The target is a peptidase C39-like domain-containing protein from Lactobacillaceae.

Target sequence: MVELLNAPNIDQYAWGAINGCEAASLLEGLHCLGKLTNVNYGEFLKQMPIDEGGNPNYGFGGSPYKNQAGKFEAIFVKPLADWAANYTTYEDLSDSGVEPIYQSVEAGNPVVTYVTVHFEKPEIETYPFGDVAINNHAVLVDGVNATQVHLSDPIDGKYYLDKSKFEKIYLSRNMALALLK

Starting minibinder sequence: NVAGLTPKEYRHAFHRARRQLKSLASRRSRAEAAAEGINPNEYTRNFDTPFEELLKDPEYAEAFRRYLAAEIQ

Here is the predicted structure of the unmutated complex.
């Protein structure tokens, strides 16, 4: 059967947030659950935990609004979840394959998933905190049917994507955060 | 190095510029779908247009040069 939560879409570029996909996906999910509906994306970004050392496992590196040489501008699942915990309960679905994502959405719980920009092959570079995809991207999964997922994507808007393509790229990252209603 | 960037830094700058170009193309495609009345909750994407094909259009090629210049200063 089809499940579509129909989360709102936040256009990260409209807010000048060229590196803001994780925060945008998180806020889309919170709004989908009826939480923080009076907080816009710009206000939300002001709250985003920053890691001064630029390690995405501790907080956001650099700036969501500009690119800086040598910086990796991202926030990964653990600090994203710690931030989300202020507003909703969550489940970290990292390293668990795709089925928990689909089950979560079917139960009414949207999932922030780490993928790549435009679902392209990950471009891996080595940083002190490990090998990371420099084309890192985050999108909210808010729908699922037999053959497709529905995404609210801070760069590309809302769309369906074939599971085969979603799974190929998602499994190269295997990083996800379910937001529980 | 290019413009004082290490190879890793340059690759990252290139990817950032490429991302901006493809996002421009994606917004135009989304606008075209909306103009045709396609409901976003029924819209399927496949991300098939290669970056190299975009560069054959002089307008996109110029946009890419500007994006890349901004990334590498």
């Amino acid at each position: 059967m089809v499940e579509l939560l129909n989360a709102p879409n936040i256009d990260q570029y409209a807010w000048g947030a060229i590196n803001g996909c994780e925060a945008a996906s998180l806020l889309e999910g919170l709004h989908c659950l009826g939480k923080l509906t009076n907080v816009n994306y710009g206000e939300f970004l002001k709250q985003m935990p920053i890691d001064e050392g630029g390690n995405p496992n501790y907080g956001f590196g650099g700036s969501p609004y500009k690119n800086q040489a040598g910086k990796f501008e991202a926030i990964f699942v653990k600090p994203l979840a710690d931030w989300a915990a202020n507003y909703t309960t969550y489940e970290d679905l990292s390293d668990s394959g795709v089925e928990p994502i689909y089950q979560s959405v079917e139960a009414g719980n949207p999932v922030v998933t780490y993928v790549t920009v435009h679902f392209e092959k990950p471009e891996i570079e080595t940083y002190p905190f490990g090998d990371v995809a420099i084309n890192n991207h985050a999108v909210l999964v808010d729908g699922v049917n037999a053959t497709q997922v529905h995404l609210s994507d801070p760069i590309d808007g809302k769309y369906y994507l074939d599971k085969s393509k979603f799974e190929k790229i998602y499994l190269s990252r295997n990083m996800a955060l379910a937001l529980l209603k | 190095n290019v413009a004082g960037l290490t190879p890793k830094e340059y690759r990252h700058a290139f990817h950032r510029a490429r991302r901006q170009l493809k996002s421009l193309a994606s917004r135009r495609s989304r606008a075209e779908a909306a103009a045709e009345g396609i409901n976003p909750n029924e819209y399927t994407r496949n991300f098939d247009t290669p970056f190299e094909e975009l560069l054959k259009d002089p307008e996109y090629a110029e946009a890419f040069r500007r994006y890349l210049a901004a990334e590498i200063q």

All structures and binding effects here are computed rather than measured, and they may be mistaken.

The first variant is T44->G, in a binder loop where the threonine hydrogen-bonds to target Q148 and rests against target Y160. For binding to the target, the change is predicted to be harmful. The variant cannot be placed reliably on the target, so there are no new contacts to interpret. Glycine may leave the loop too flexible. The starting design remains the template, the design on which further changes are made.

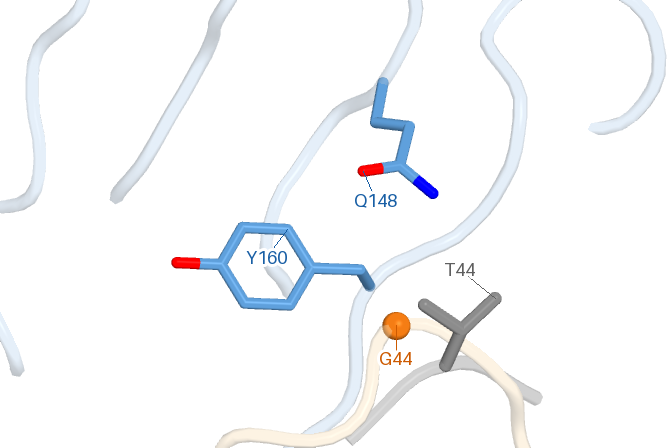
T44->G beside target Q148 and Y160, with the old side chain in gray, the new residue in orange and target residues in blue. The close-ups each come from a single predicted structure, whose polar contacts are dashed; a bond that most other predictions lack is treated as absent in the text.

T44->V swaps the same threonine for a similarly shaped side chain with no hydroxyl to offer target Q148. For this variant, the predicted affinity holds steady. Valine only grazes target Q148 and Y160. Taken with the glycine result, this suggests that a branched side chain steadying the backbone matters more than the hydrogen bond. The template keeps T44.

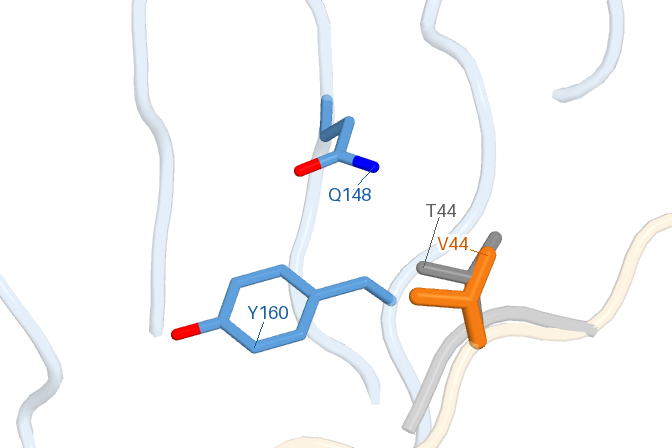
T44->V with target Q148 and Y160.

In the binder's third helix, E71->Q removes the charge from a glutamate that touches and hydrogen-bonds to target N67. Upon this change, the modelled complex forms as readily as before. Glutamine preserves both interactions, so the charge seems unnecessary. Elsewhere, binder R30 loses its salt bridge to target D11. The change is not carried forward.

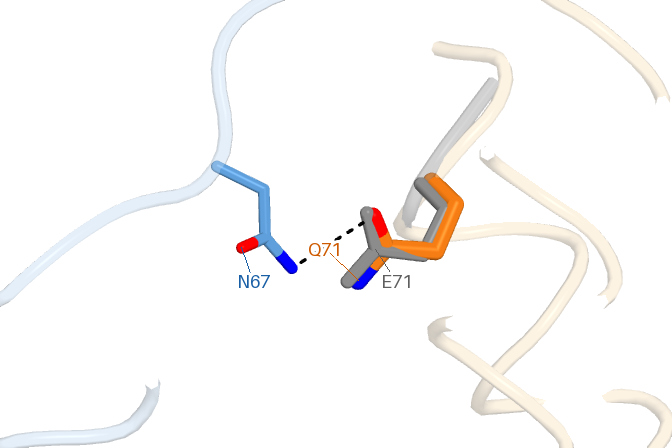
E71->Q with target N67.

F47->K puts a flexible, charged side chain in place of a binder loop phenylalanine that nestles among target H118, F119, D156, Y159 and L161. The variant is predicted to bind the target as tightly as the template does. Lysine finds no stable partner, but binder K8 gains a salt bridge to target E125 and binder S23 a hydrogen bond to target D156. These may offset the missing ring, though other contacts are lost too. F47 stays.

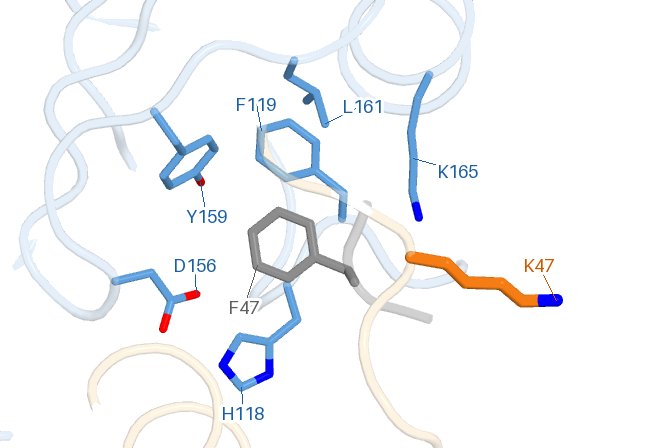
F47->K among target H118, F119, D156, Y159, L161 and K165.

R45->A shortens a binder loop arginine that lies against target D156 and Y159, hydrogen-bonds to the backbone of D156, and pairs its own backbone with that of target Y160. Applied to the template, the change favors predicted binding. Alanine retains the Y159 contact and the backbone pairing. In the binder's first helix, K8 gains a salt bridge and H12 a hydrogen bond with target E125, while binder S23 bonds to target H118. Removing the long side chain may let that helix settle better. This variant becomes the template.

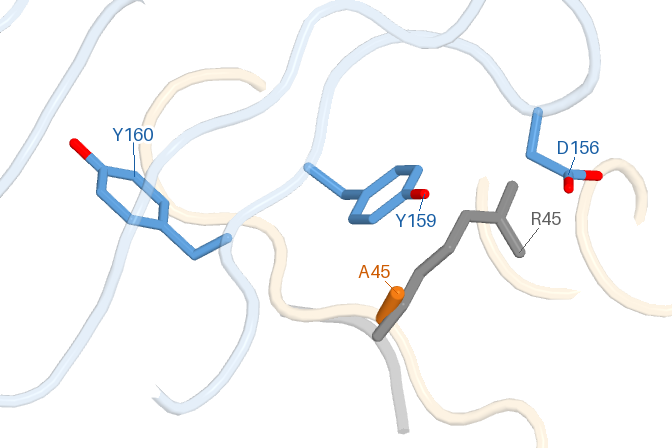
R45->A with target D156, Y159 and Y160.

F47->H places a smaller, more polar ring where the binder's phenylalanine now touches target H118, F119, D156 and Y159. For binding to the target, it is predicted to be very harmful. Histidine gives up those contacts and merely brushes target K165, and binder T44 loses its packing against target Y160. Lysine also loses the ring's contacts, yet is tolerated in the starting design, so the ring may matter more once binder R45 is gone.

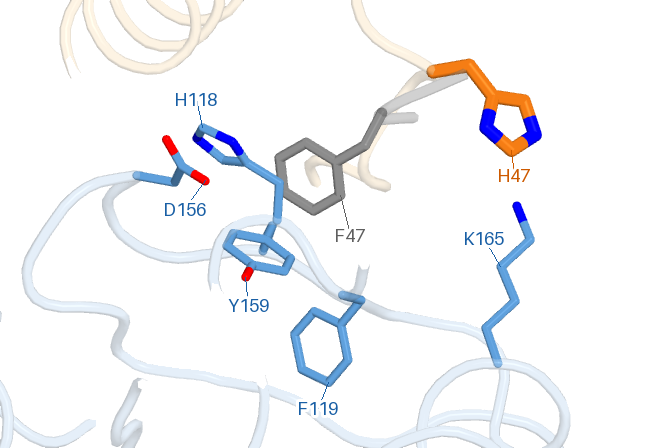
F47->H among target H118, F119, D156, Y159 and K165.

F47->Y adds a hydroxyl to that same binder ring. For this variant, the computed affinity is essentially unchanged. Tyrosine sits against target H118, F119, Y159 and L161 and hydrogen-bonds to target D156 and Y159. The new bonds may only repay the cost of taking the hydroxyl out of water. The template keeps phenylalanine.

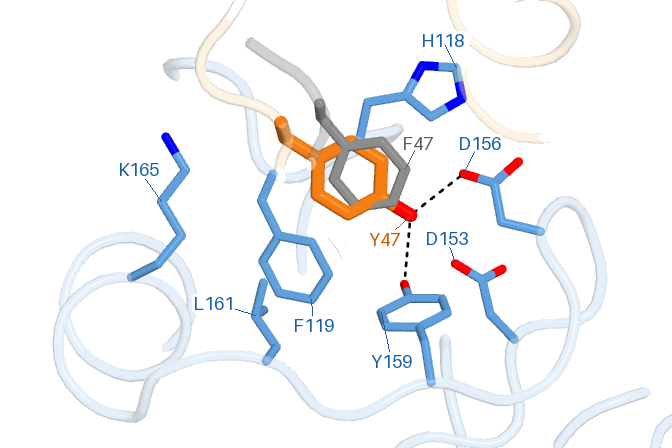
F47->Y with nearby target residues, including H118, F119, D156, Y159 and L161.

E9->L replaces a glutamate in the binder's first helix that leans on target A69. Upon this change, the complex is expected to form about as readily. Leucine makes the same contact, which suggests that this spot has little preference between a charged and a hydrophobic side chain. The change is set aside.

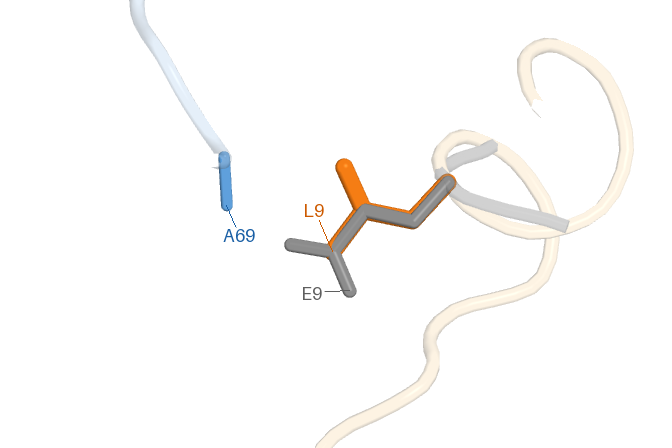
E9->L with target A69.

F47->I substitutes a branched aliphatic side chain for the binder ring that meets target H118, F119, D156 and Y159. The modelled complex is less tightly bound than the template's. Isoleucine makes only glancing contact with target H118, F119 and L161, and binder K8 and H12 lose their polar links to target E125. On this template, hydrophobicity without the ring's reach and flat shape appears insufficient, and F47 is retained.

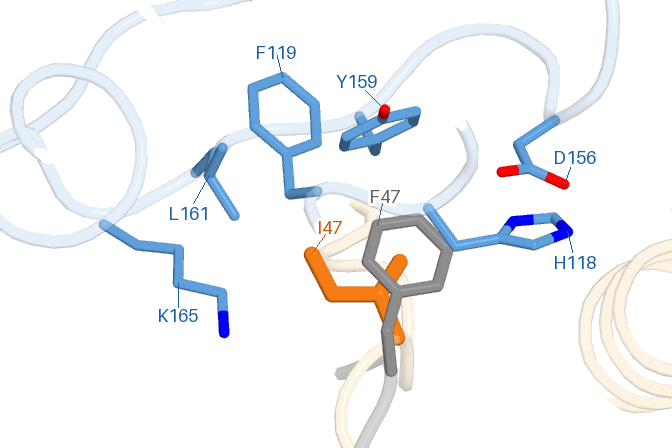
F47->I among target H118, F119, D156, Y159, L161 and K165.

H15->N alters a histidine in the binder's first helix that only just reaches target E123. Applied to the template, it favors binding in the prediction. Asparagine touches E123 just as lightly, and binder E9 loses contact with target A69, so the contacts do not explain the gain. The template now carries H15->N/R45->A.

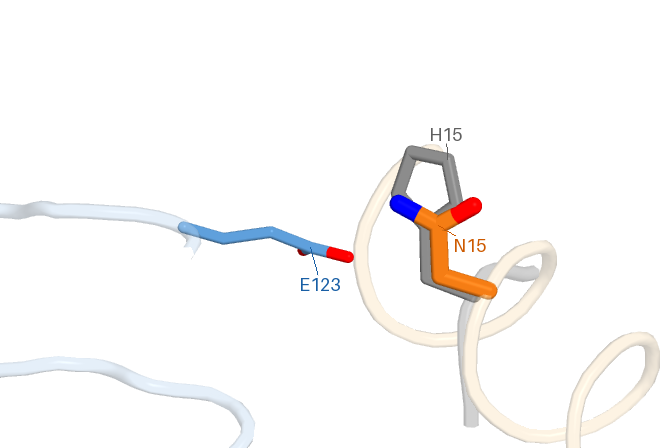
H15->N with target E123.

One turn along the binder helix, R19->Y replaces an arginine that lies against target V117 and forms a salt bridge with target E123. For predicted binding, the change is inconsequential. Tyrosine keeps the V117 contact, reaches target N135 and hydrogen-bonds to E123, as binder N15 now also does. These interactions plausibly stand in for the salt bridge. R19 stays in the template.

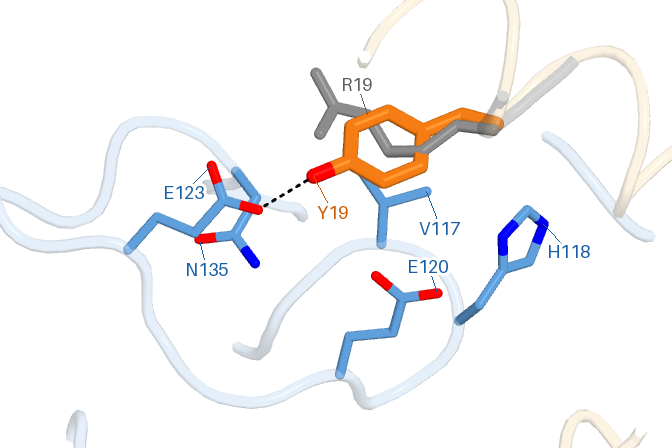
R19->Y with target V117, H118, E120, E123 and N135.

F47->Y is now made on the template containing N15, where the binder's phenylalanine still contacts target H118, F119, D156 and Y159. For this variant, the predicted affinity declines sharply. Tyrosine again hydrogen-bonds to target D156 and Y159, but this time it does not pack against target F119 or L161. That may contribute, although the contacts hardly account for so large a drop from a previously neutral change. The template is unchanged.

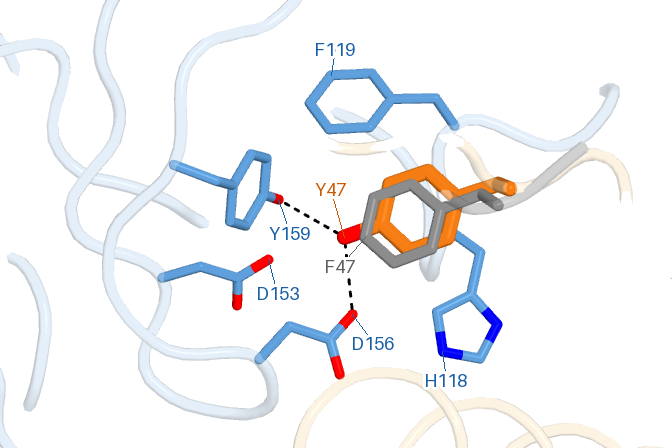
F47->Y on the N15 template, with target H118, F119, D153, D156 and Y159.

F47->L exchanges the binder ring in that same patch for a nonaromatic hydrophobic side chain. Upon this change, the modelled complex forms less readily. Leucine holds on to target F119 alone, and binder R30 loses its hydrogen bond to the backbone of target D156. Like isoleucine, leucine probably cannot span the patch as phenylalanine does, and it is not kept.

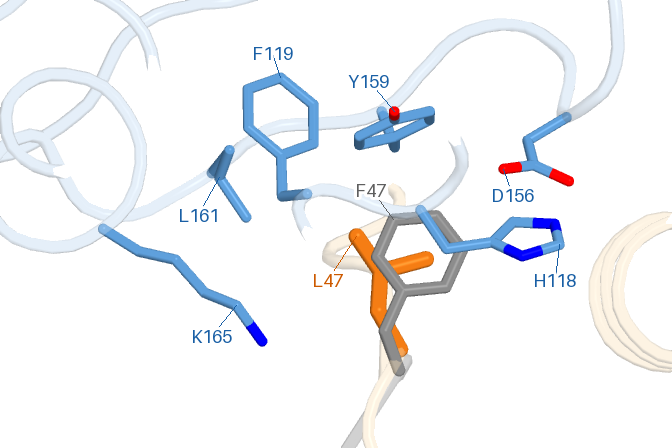
F47->L among target H118, F119, D156, Y159, L161 and K165.

In the binder's first helix, H12->M replaces a histidine that hydrogen-bonds to target E125 and rests on target I134. The variant is predicted to bind less tightly than the template. Methionine preserves the I134 contact but has no donor for the glutamate, which points to the lost hydrogen bond as the likely cost. H12 remains.

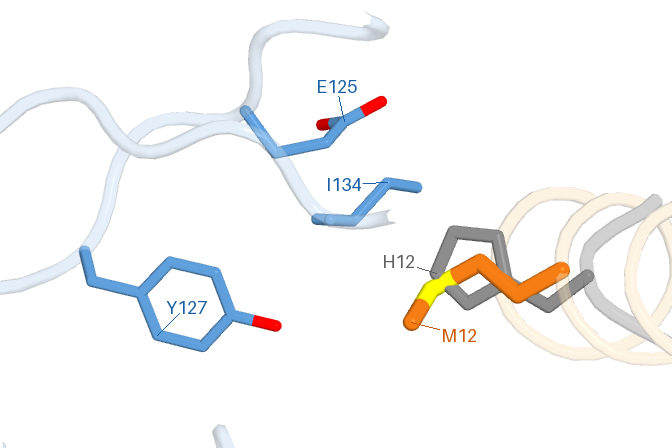
H12->M with target E125, Y127 and I134.

D48->W brings a bulky aromatic group to a binder loop position where aspartate forms a salt bridge with target K165. Applied to the template, it disfavors predicted binding. Tryptophan lies against target H118, D156 and Y159 and hydrogen-bonds to D156, but the K165 bridge is gone, as is the one between binder R18 and target E123. The new ring may also compete for surface that binder F47 already uses. The template keeps D48.

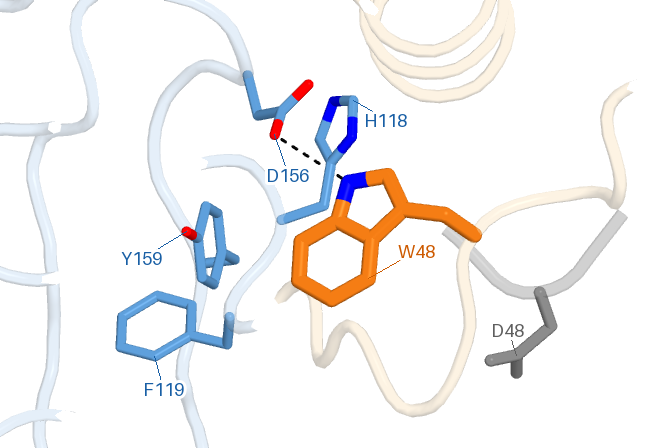
D48->W, with the old binder laid onto the new pose, beside target H118, F119, D156 and Y159.

N39->G removes the side chain of a binder loop residue that has no lasting contact with the target. For binding, the change is predicted to be beneficial. Glycine makes no steady contact either, but the backbone of neighboring binder P40 gains a hydrogen bond to target H150. Binder S26 bonds to target D156, and binder R30 trades contacts with target G157 and K158 for packing against D156. Glycine may permit a turn that seats the loop better. The change is carried forward.

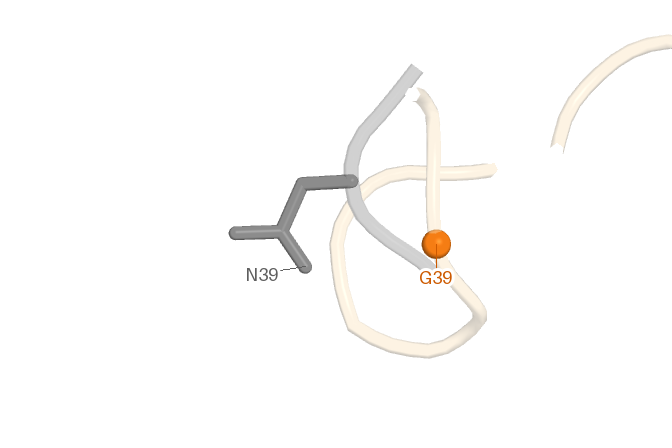
N39->G in the binder loop, with no target residue near enough to be drawn.

The best design overall is H15->N/N39->G/R45->A. Its predicted binding is far better than that of the starting design, and its interface is modelled with confidence.

Final sequence: NVAGLTPKEYRHAFNRARRQLKSLASRRSRAEAAAEGIGPNEYTANFDTPFEELLKDPEYAEAFRRYLAAEIQ

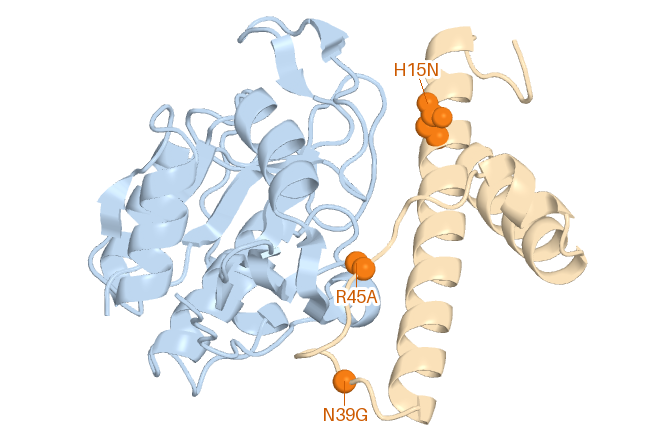
The whole final complex, with the target in pale blue, the binder in pale orange and H15->N/N39->G/R45->A marked by orange spheres.

The predictions favor a binder that holds this target with a polar helix and a closely fitted loop. Along the helix, binder K8, R18, R19 and K22 present positive charges to target E120, E123 and E125, though tyrosine serves equally at position 19. Binder position 12 prefers a hydrogen-bond donor for target E125 to a purely hydrophobic side chain, and position 15 prefers asparagine to histidine. Binder S23, S26 and R30 supply hydrogen bonds around target D156.

In the loop, binder residues 43 and 45 pair their backbones with target Y160, and binder P40 and N41 bond to target H150. The favored binder residues are glycine at 39, a branched threonine or valine at 44, alanine rather than arginine at 45, and aspartate at 48 facing target K165. Phenylalanine is the most dependable choice at binder 47, where it covers target H118, F119, D156 and Y159.

The predictions argue against glycine at binder 44, methionine at 12, tryptophan at 48, and histidine or aliphatic side chains at 47. They also caution against assuming that a change tolerated on one template will be tolerated on another, since tyrosine at 47 is neutral in one setting and very costly in the next.